Biochemist: The target is a phasin domain-containing protein from Rhodospirillaceae, possibly just one domain of it: MTVQNFDQIVAFSKENVEALVKSGSLAVKGLEELTKAYTTLANQSIEQTSSAVKALTSAKNPGEFQSIYGDLAKSNFEALFSESRKIQELANSVVTSSFAPLNARVQALSGIFKAA

The starting minibinder is: SKKSEEIKEALLEEGEELIKPQKEILEEAIKEGPLSGPDAIAVIKHALNLYILESVYKKYKELVKKANN

Co-folded model of the target and the binder:
Amino acid sequence: MTVQNFDQIVAFSKENVEALVKSGSLAVKGLEELTKAYTTLANQSIEQTSSAVKALTSAKNPGEFQSIYGDLAKSNFEALFSESRKIQELANSVVTSSFAPLNARVQALSGIFKAA
Amino acid sequence: SKKSEEIKEALLEEGEELIKPQKEILEEAIKEGPLSGPDAIAVIKHALNLYILESVYKKYKELVKKANN
Repeated sequence: MTVQNFDQIVAFSKENVEALVKSGSLAVKGLEELTKAYTTLANQSIEQTSSAVKALTSAKNPGEFQSIYGDLAKSNFEALFSESRKIQELANSVVTSSFAPLNARVQALSGIFKAA
Repeated sequence: SKKSEEIKEALLEEGEELIKPQKEILEEAIKEGPLSGPDAIAVIKHALNLYILESVYKKYKELVKKANN
């Protein structure tokens, strides 16, 4: 083993360690973004539900009450699907960003293995 | 009418009592992590919202039935 071959092995190993550190940093940052999104949903819930209850109490008769309840239930499901889609997109982005440095190192390893 | 206003006040009180713990329940779920997937918190939030609305609706039906008897 020559000095140049040893230096190349050391540099390759350092790049792998740096990719792991970068992936971990991106994962922590992405989880913070998800937590912020979750906290936003929790903070909004009191006002959203309170407004819905107030809307129900404005009903003048049982028919109107049932109509308002139906509209609120429908809006609740529509909001769920919208919020779920946004959260899933964010989670997918966090996973993709976190693994990108690792995928690059897997490709580098595959290249070495093929060349051997 | 006085009876209609009493029903309104009872519904507001029922809703307020159910709303009080809502944020704390969601914050505790955030701490536990979304075990069922990344959108679990949204599902829990909207399930709680629907539960509260349904509870207020049931209360309304009971109070109207009582007032008509």

Structural biologist: Every structure and every change in binding here is computed, with nothing measured in the lab.

Biochemist: Is H46Q bad news for binding?

Structural biologist: Yes, predicted binding suffers badly. The binder's His46, in its second helix, hydrogen-bonds to the target's Asn76 and Glu83 and rests against Ala79 and Leu80. With glutamine, no reliable complex emerges. Glutamine can form hydrogen bonds too, so I infer that the shape of the histidine ring and the placement of its nitrogens matter.

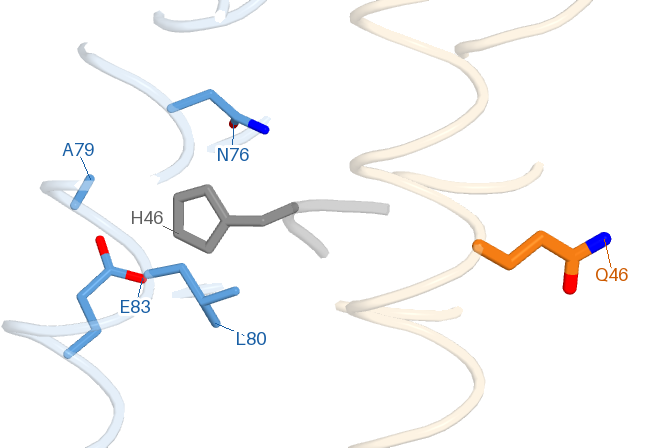
H46Q laid onto the earlier design's pose, with the old side chain in gray, the new one in orange and the target's Asn76, Ala79, Leu80 and Glu83 in blue. Dashes in these pictures mark polar contacts in a single prediction; the text follows the consensus of the predictions, so the two can differ.

Biochemist: Would the I41A variant bind better or worse than the starting design?

Structural biologist: Far worse, by prediction. Ile41, early in the binder's second helix, leans on the target's Tyr38, and the alanine variant has no trustworthy binding pose. A lone methyl group probably leaves that aromatic ring poorly covered.

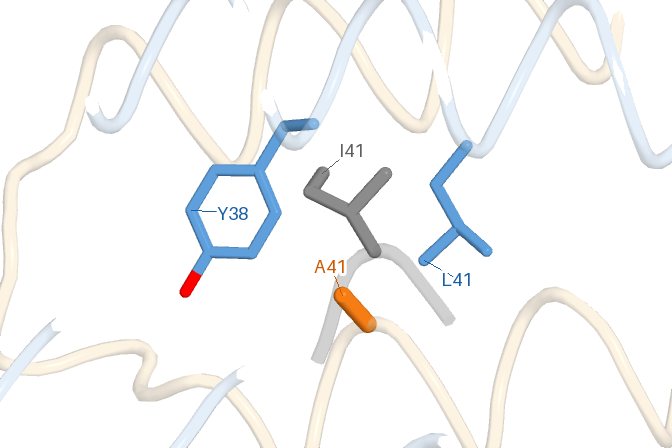
I41A beside the target's Tyr38 and Leu41.

Biochemist: True or false: I19S strengthens binding.

Structural biologist: False; modelled binding gets much weaker. Ile19, in the binder's first helix, lies across the target's Ile46, Thr49 and Ser50. With serine, the binder's position becomes uncertain. A small polar side chain presumably cannot replace the hydrophobic surface that isoleucine buries.

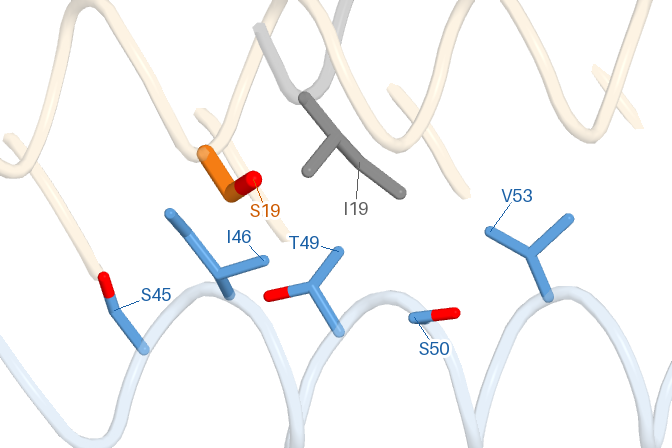
I19S laid onto the earlier design's pose, near the target's Ile46, Thr49 and Ser50.

Biochemist: Pick the word for the N49Q variant's binding: stronger or weaker?

Structural biologist: Stronger, the prediction says. Asn49, in the binder's second helix, hydrogen-bonds to the target's Thr49. Glutamine keeps that bond and also reaches the target's Gln48 and Asn76, while the binder's Leu50 gains contact with the target's Ala73. The extra methylene seems to let the same amide bridge polar groups that asparagine cannot span. This variant becomes the current lead.

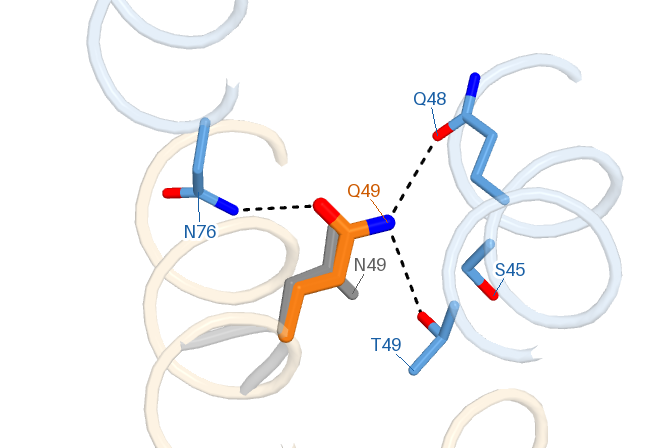
N49Q among the target's Ser45, Gln48, Thr49 and Asn76.

Biochemist: I wonder whether V56L makes this a weaker binder.

Structural biologist: Not weaker, just about equivalent in the model. Val56, in the binder's second helix, touches the target's Leu56, and leucine reaches the target's Val53 as well. Elsewhere, some contacts form and others go, including those of the binder's Leu11 with the target's Thr57 and Phe65. Gains and losses may cancel, and the lead keeps valine.

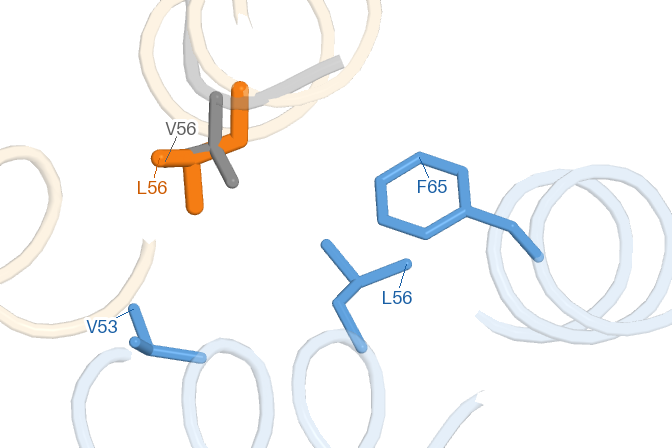
V56L with the target's Val53, Leu56 and Phe65.

Biochemist: Does G33S spell trouble for binding?

Structural biologist: Yes, predicted binding drops. Neither glycine nor serine makes lasting contact with the target from this spot near the end of the binder's first helix, so direct contacts don't explain it. The binder's His46 does lose a backbone hydrogen bond to the target's Asn76 and its packing against Glu83. Perhaps glycine allows a turn that keeps the helices aligned.

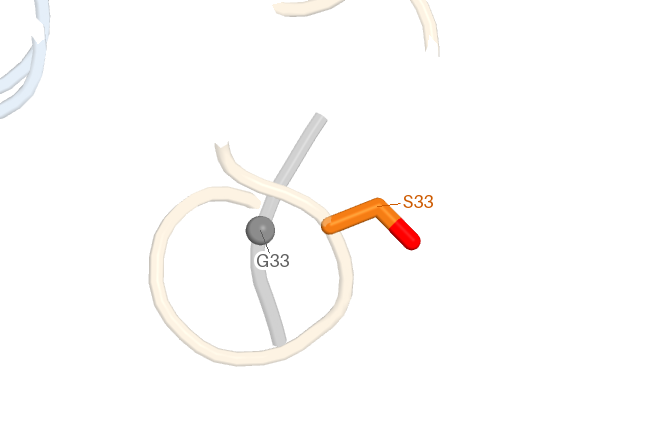
G33S, with no target residue close enough to be drawn.

Biochemist: Would Q22E bind better or worse than the current lead?

Structural biologist: Better, as computed. Gln22, in the binder's first helix, touches the target's Ser45 and hydrogen-bonds to Thr49. Glutamate hydrogen-bonds to both and also lies against the target's Ile46. Meanwhile, the binder's Gln49 switches a hydrogen bond from Thr49 to Ser45. A carboxylate is a good acceptor for hydroxyl groups, which likely explains the gain. The current lead now carries N49Q+Q22E.

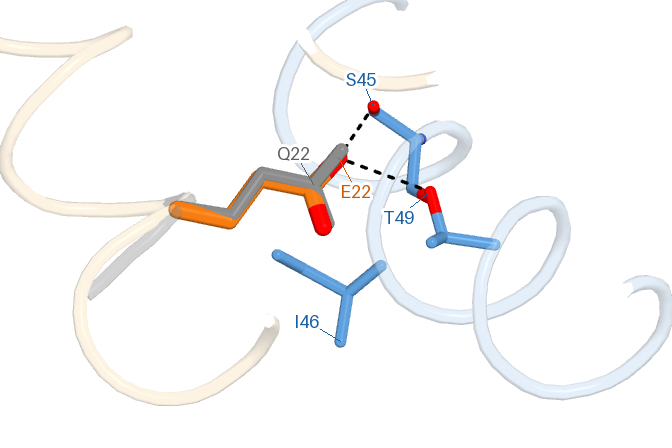
Q22E beside the target's Ser45, Ile46 and Thr49.

Biochemist: True or false: D39E improves binding.

Structural biologist: False; binding is predicted to fall sharply. Asp39, in the loop between the binder's helices, hydrogen-bonds to the target's Ser84 and Gln88. Glutamate still touches Ser84 but makes neither bond, and the binder's His46 stops packing against the target's Glu83. The charge is the same, so the longer side chain probably overshoots its partners.

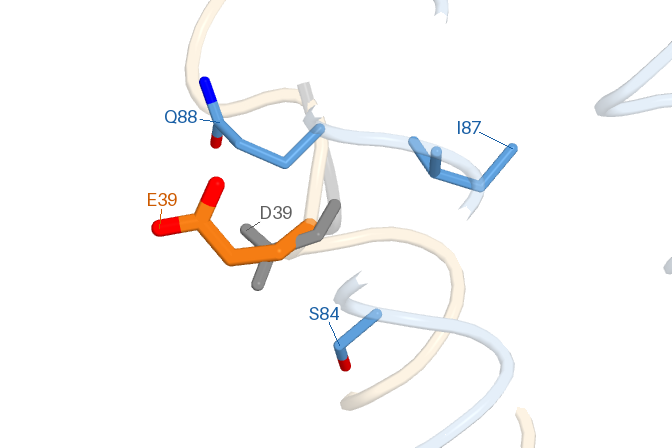
D39E near the target's Ser84, Ile87 and Gln88.

Biochemist: Stronger or weaker: which describes Y57R?

Structural biologist: Neither; modelled binding is about equal. Tyr57, late in the binder's second helix, sits against the target's Phe65 and Tyr69, and so does arginine. Its long chain and flat, positive tip can lie along aromatic rings, which may be why it serves. The binder's Leu11 loses touch with Phe65, and its Leu53 with Tyr69. The lead keeps tyrosine.

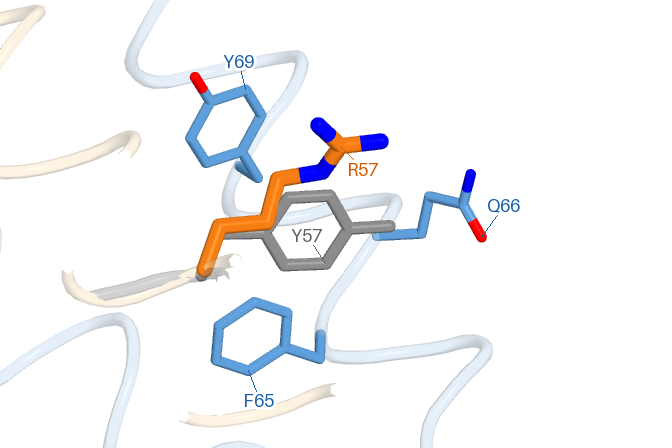
Y57R with the target's Phe65, Gln66 and Tyr69.

Biochemist: Could you tell me whether H46F weakens the binder?

Structural biologist: Yes, it is expected to be much weaker, with no dependable pose on the target. Phenylalanine offers a ring, but lacks the nitrogens with which the binder's histidine can hydrogen-bond to the target's Asn76 and Glu83. Taken with the glutamine result, this suggests the site needs ring shape and polarity together.

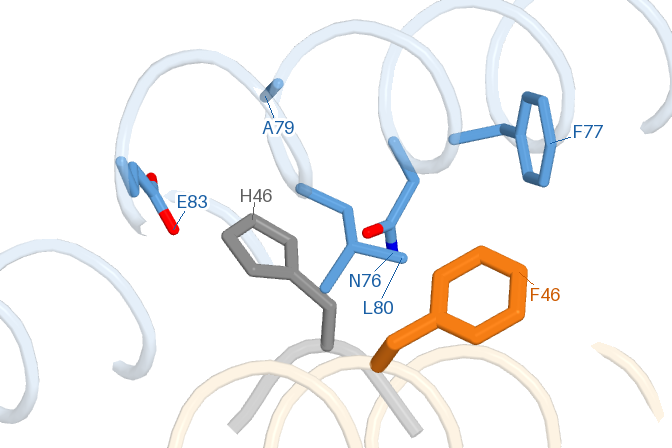
H46F among the target's Asn76, Phe77, Ala79, Leu80 and Glu83.

Biochemist: Is K45A bad news for binding?

Structural biologist: Yes, computed binding declines. Lys45, in the binder's second helix, runs along the target's Leu41 and Ser45, hydrogen-bonds to Gln48 and forms a salt bridge with Glu83. Alanine only grazes Leu41 and Ser45. The binder's Glu22 and Gln49 also loosen their hold on Ser45, and its Lys23 loses a hydrogen bond to the target's Asn43. Lysine appears to steady the surrounding polar network.

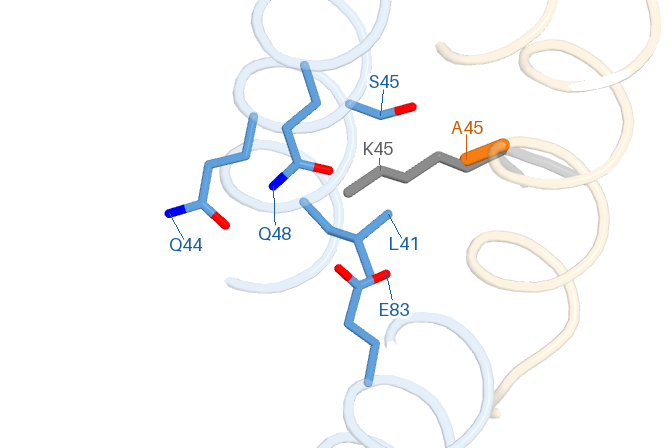
K45A near the target's Leu41, Ser45, Gln48 and Glu83.

Biochemist: Would P34F bind better or worse than the current lead?

Structural biologist: Much worse, according to the prediction. Pro34, at the end of the binder's first helix, nestles against the target's Tyr38. With phenylalanine, the complex cannot be modelled with confidence. The larger ring may crowd Tyr38, or the turn may depend on proline's rigid backbone.

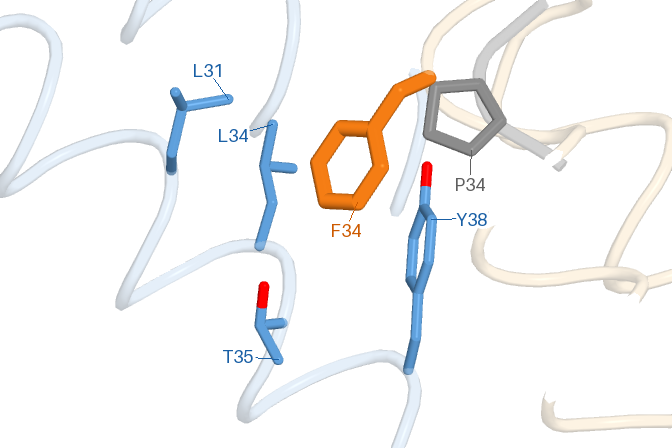
P34F beside the target's Leu31, Leu34, Thr35 and Tyr38.

Biochemist: True or false: Y57E strengthens binding.

Structural biologist: False; predicted binding is far weaker, and no convincing pose remains. Tyrosine and arginine at this binder position both cover the target's Phe65 and Tyr69, so charge as such is tolerated. Glutamate is shorter and negative, probably a poor match for electron-rich ring faces.

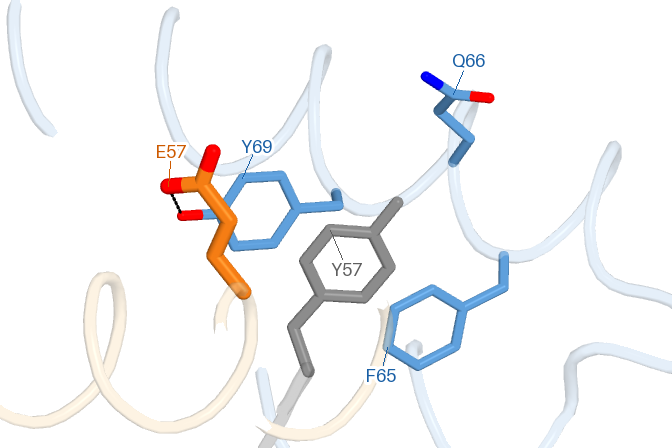
Y57E with the target's Phe65, Gln66 and Tyr69.

Biochemist: Which word fits H46I, stronger or weaker?

Structural biologist: Weaker, and by a wide margin in the model. Again the binder finds no reliable placement. Isoleucine might suit the target's Ala79 and Leu80, but its side chain cannot hydrogen-bond to Asn76 or Glu83. An amide, a plain aromatic ring and a branched hydrocarbon all fall short, which points to a specific fit for histidine.

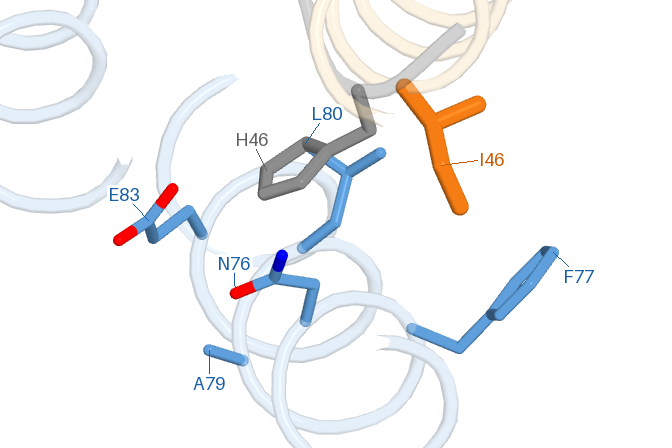
H46I among the target's Asn76, Phe77, Ala79, Leu80 and Glu83.

Biochemist: I'm curious whether L12G makes a weaker binder.

Structural biologist: Yes, a far weaker one, as predicted. Leu12, in the binder's first helix, presses against the target's Lys54 and Thr57, whereas glycine hardly brushes Thr57. A new contact between the binder's Val56 and the target's Leu56 does not compensate. Besides removing the packing, glycine may destabilize the helix.

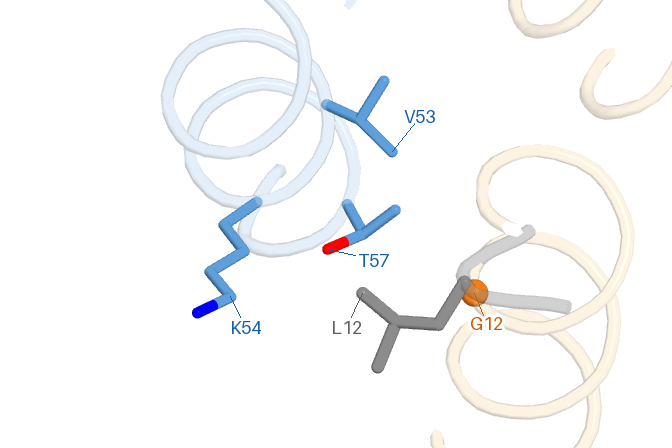
L12G near the target's Val53, Lys54 and Thr57.

Biochemist: Does E22Y hurt binding?

Structural biologist: Yes, modelled binding suffers severely, and the pose becomes uncertain. The binder's Glu22 fits against the target's Ser45 and Ile46 while hydrogen-bonding to Ser45 and Thr49. Glutamine also fits there, though less favorably. Tyrosine's rigid ring is probably too bulky and puts its hydroxyl out of position.

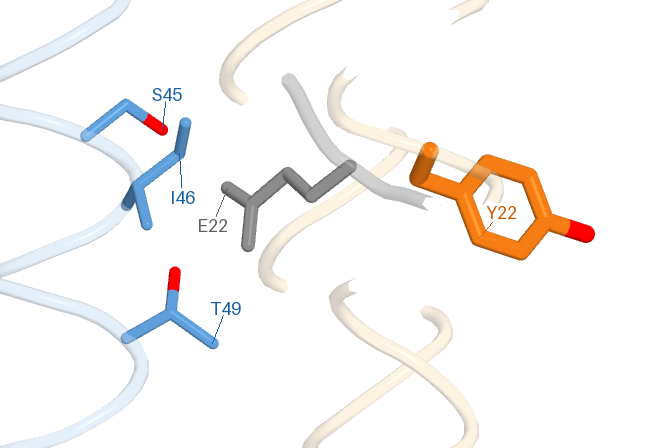
E22Y beside the target's Ser45, Ile46 and Thr49.

Biochemist: Would K45I bind better or worse than the current lead?

Structural biologist: Far worse, by prediction. Isoleucine keeps contact with the target's Leu41 and Ser45 and adds Leu80, but gives up the hydrogen bond to Gln48 and the salt bridge to Glu83. The binder's Lys23 and Asp39 also lose hydrogen bonds, to the target's Asn43 and Gln88. Alanine and isoleucine both lack lysine's charged tip, and isoleucine may cost more because its branched bulk intrudes on a polar site.

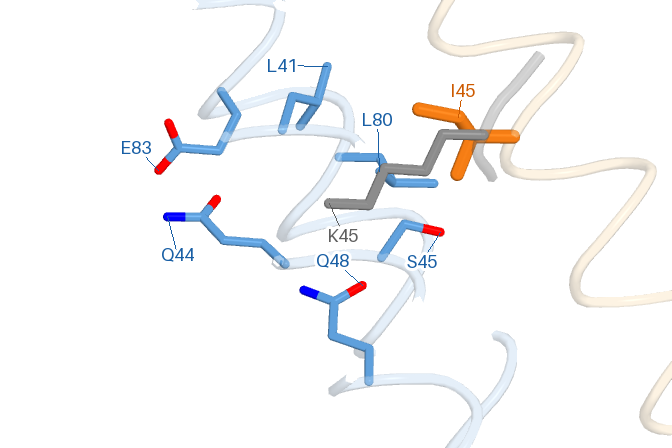
K45I among the target's Leu41, Ser45, Gln48, Leu80 and Glu83.

Biochemist: Which design comes out best overall?

Structural biologist: The one carrying N49Q+Q22E, which has a confidently modelled interface and is predicted to bind far better than the starting design: SKKSEEIKEALLEEGEELIKPEKEILEEAIKEGPLSGPDAIAVIKHALQLYILESVYKKYKELVKKANN

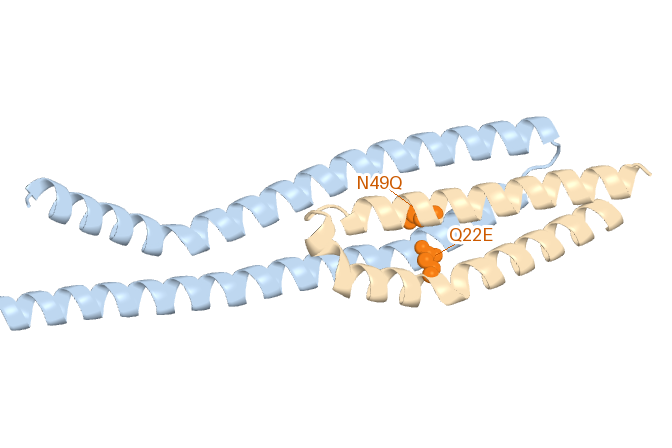
The whole final complex, with the target in pale blue, the binder in pale orange and the side chains changed from the start as orange spheres.

Biochemist: So what does this target want from a binder?

Structural biologist: The predictions favor a closely fitted polar center. The binder's His46 pairs with the target's Asn76 and Glu83, and its Lys45 with Gln48 and Glu83. Its Glu22 accepts hydrogen bonds from the target's Ser45 and Thr49, while its Gln49 links Ser45, Gln48 and Asn76. Length matters in both directions: glutamine is favored over asparagine at binder position 49, but aspartate over glutamate at 39, facing the target's Ser84 and Gln88.

Around that center, they favor nonpolar packing: the binder's Leu12 against the target's Lys54 and Thr57, its Ile19 against Thr49 and Ser50, and its Pro34 and Ile41 against Tyr38. Binder position 57 takes tyrosine or arginine beside the target's Phe65 and Tyr69, and 56 takes valine or leucine.

On the binder, the predictions argue against shrinking the hydrophobic side chains at 12, 19 or 41, putting large rings at 22 or 34, placing an acid at 57, and replacing Lys45, His46 or even Gly33, which has no steady contact with the target.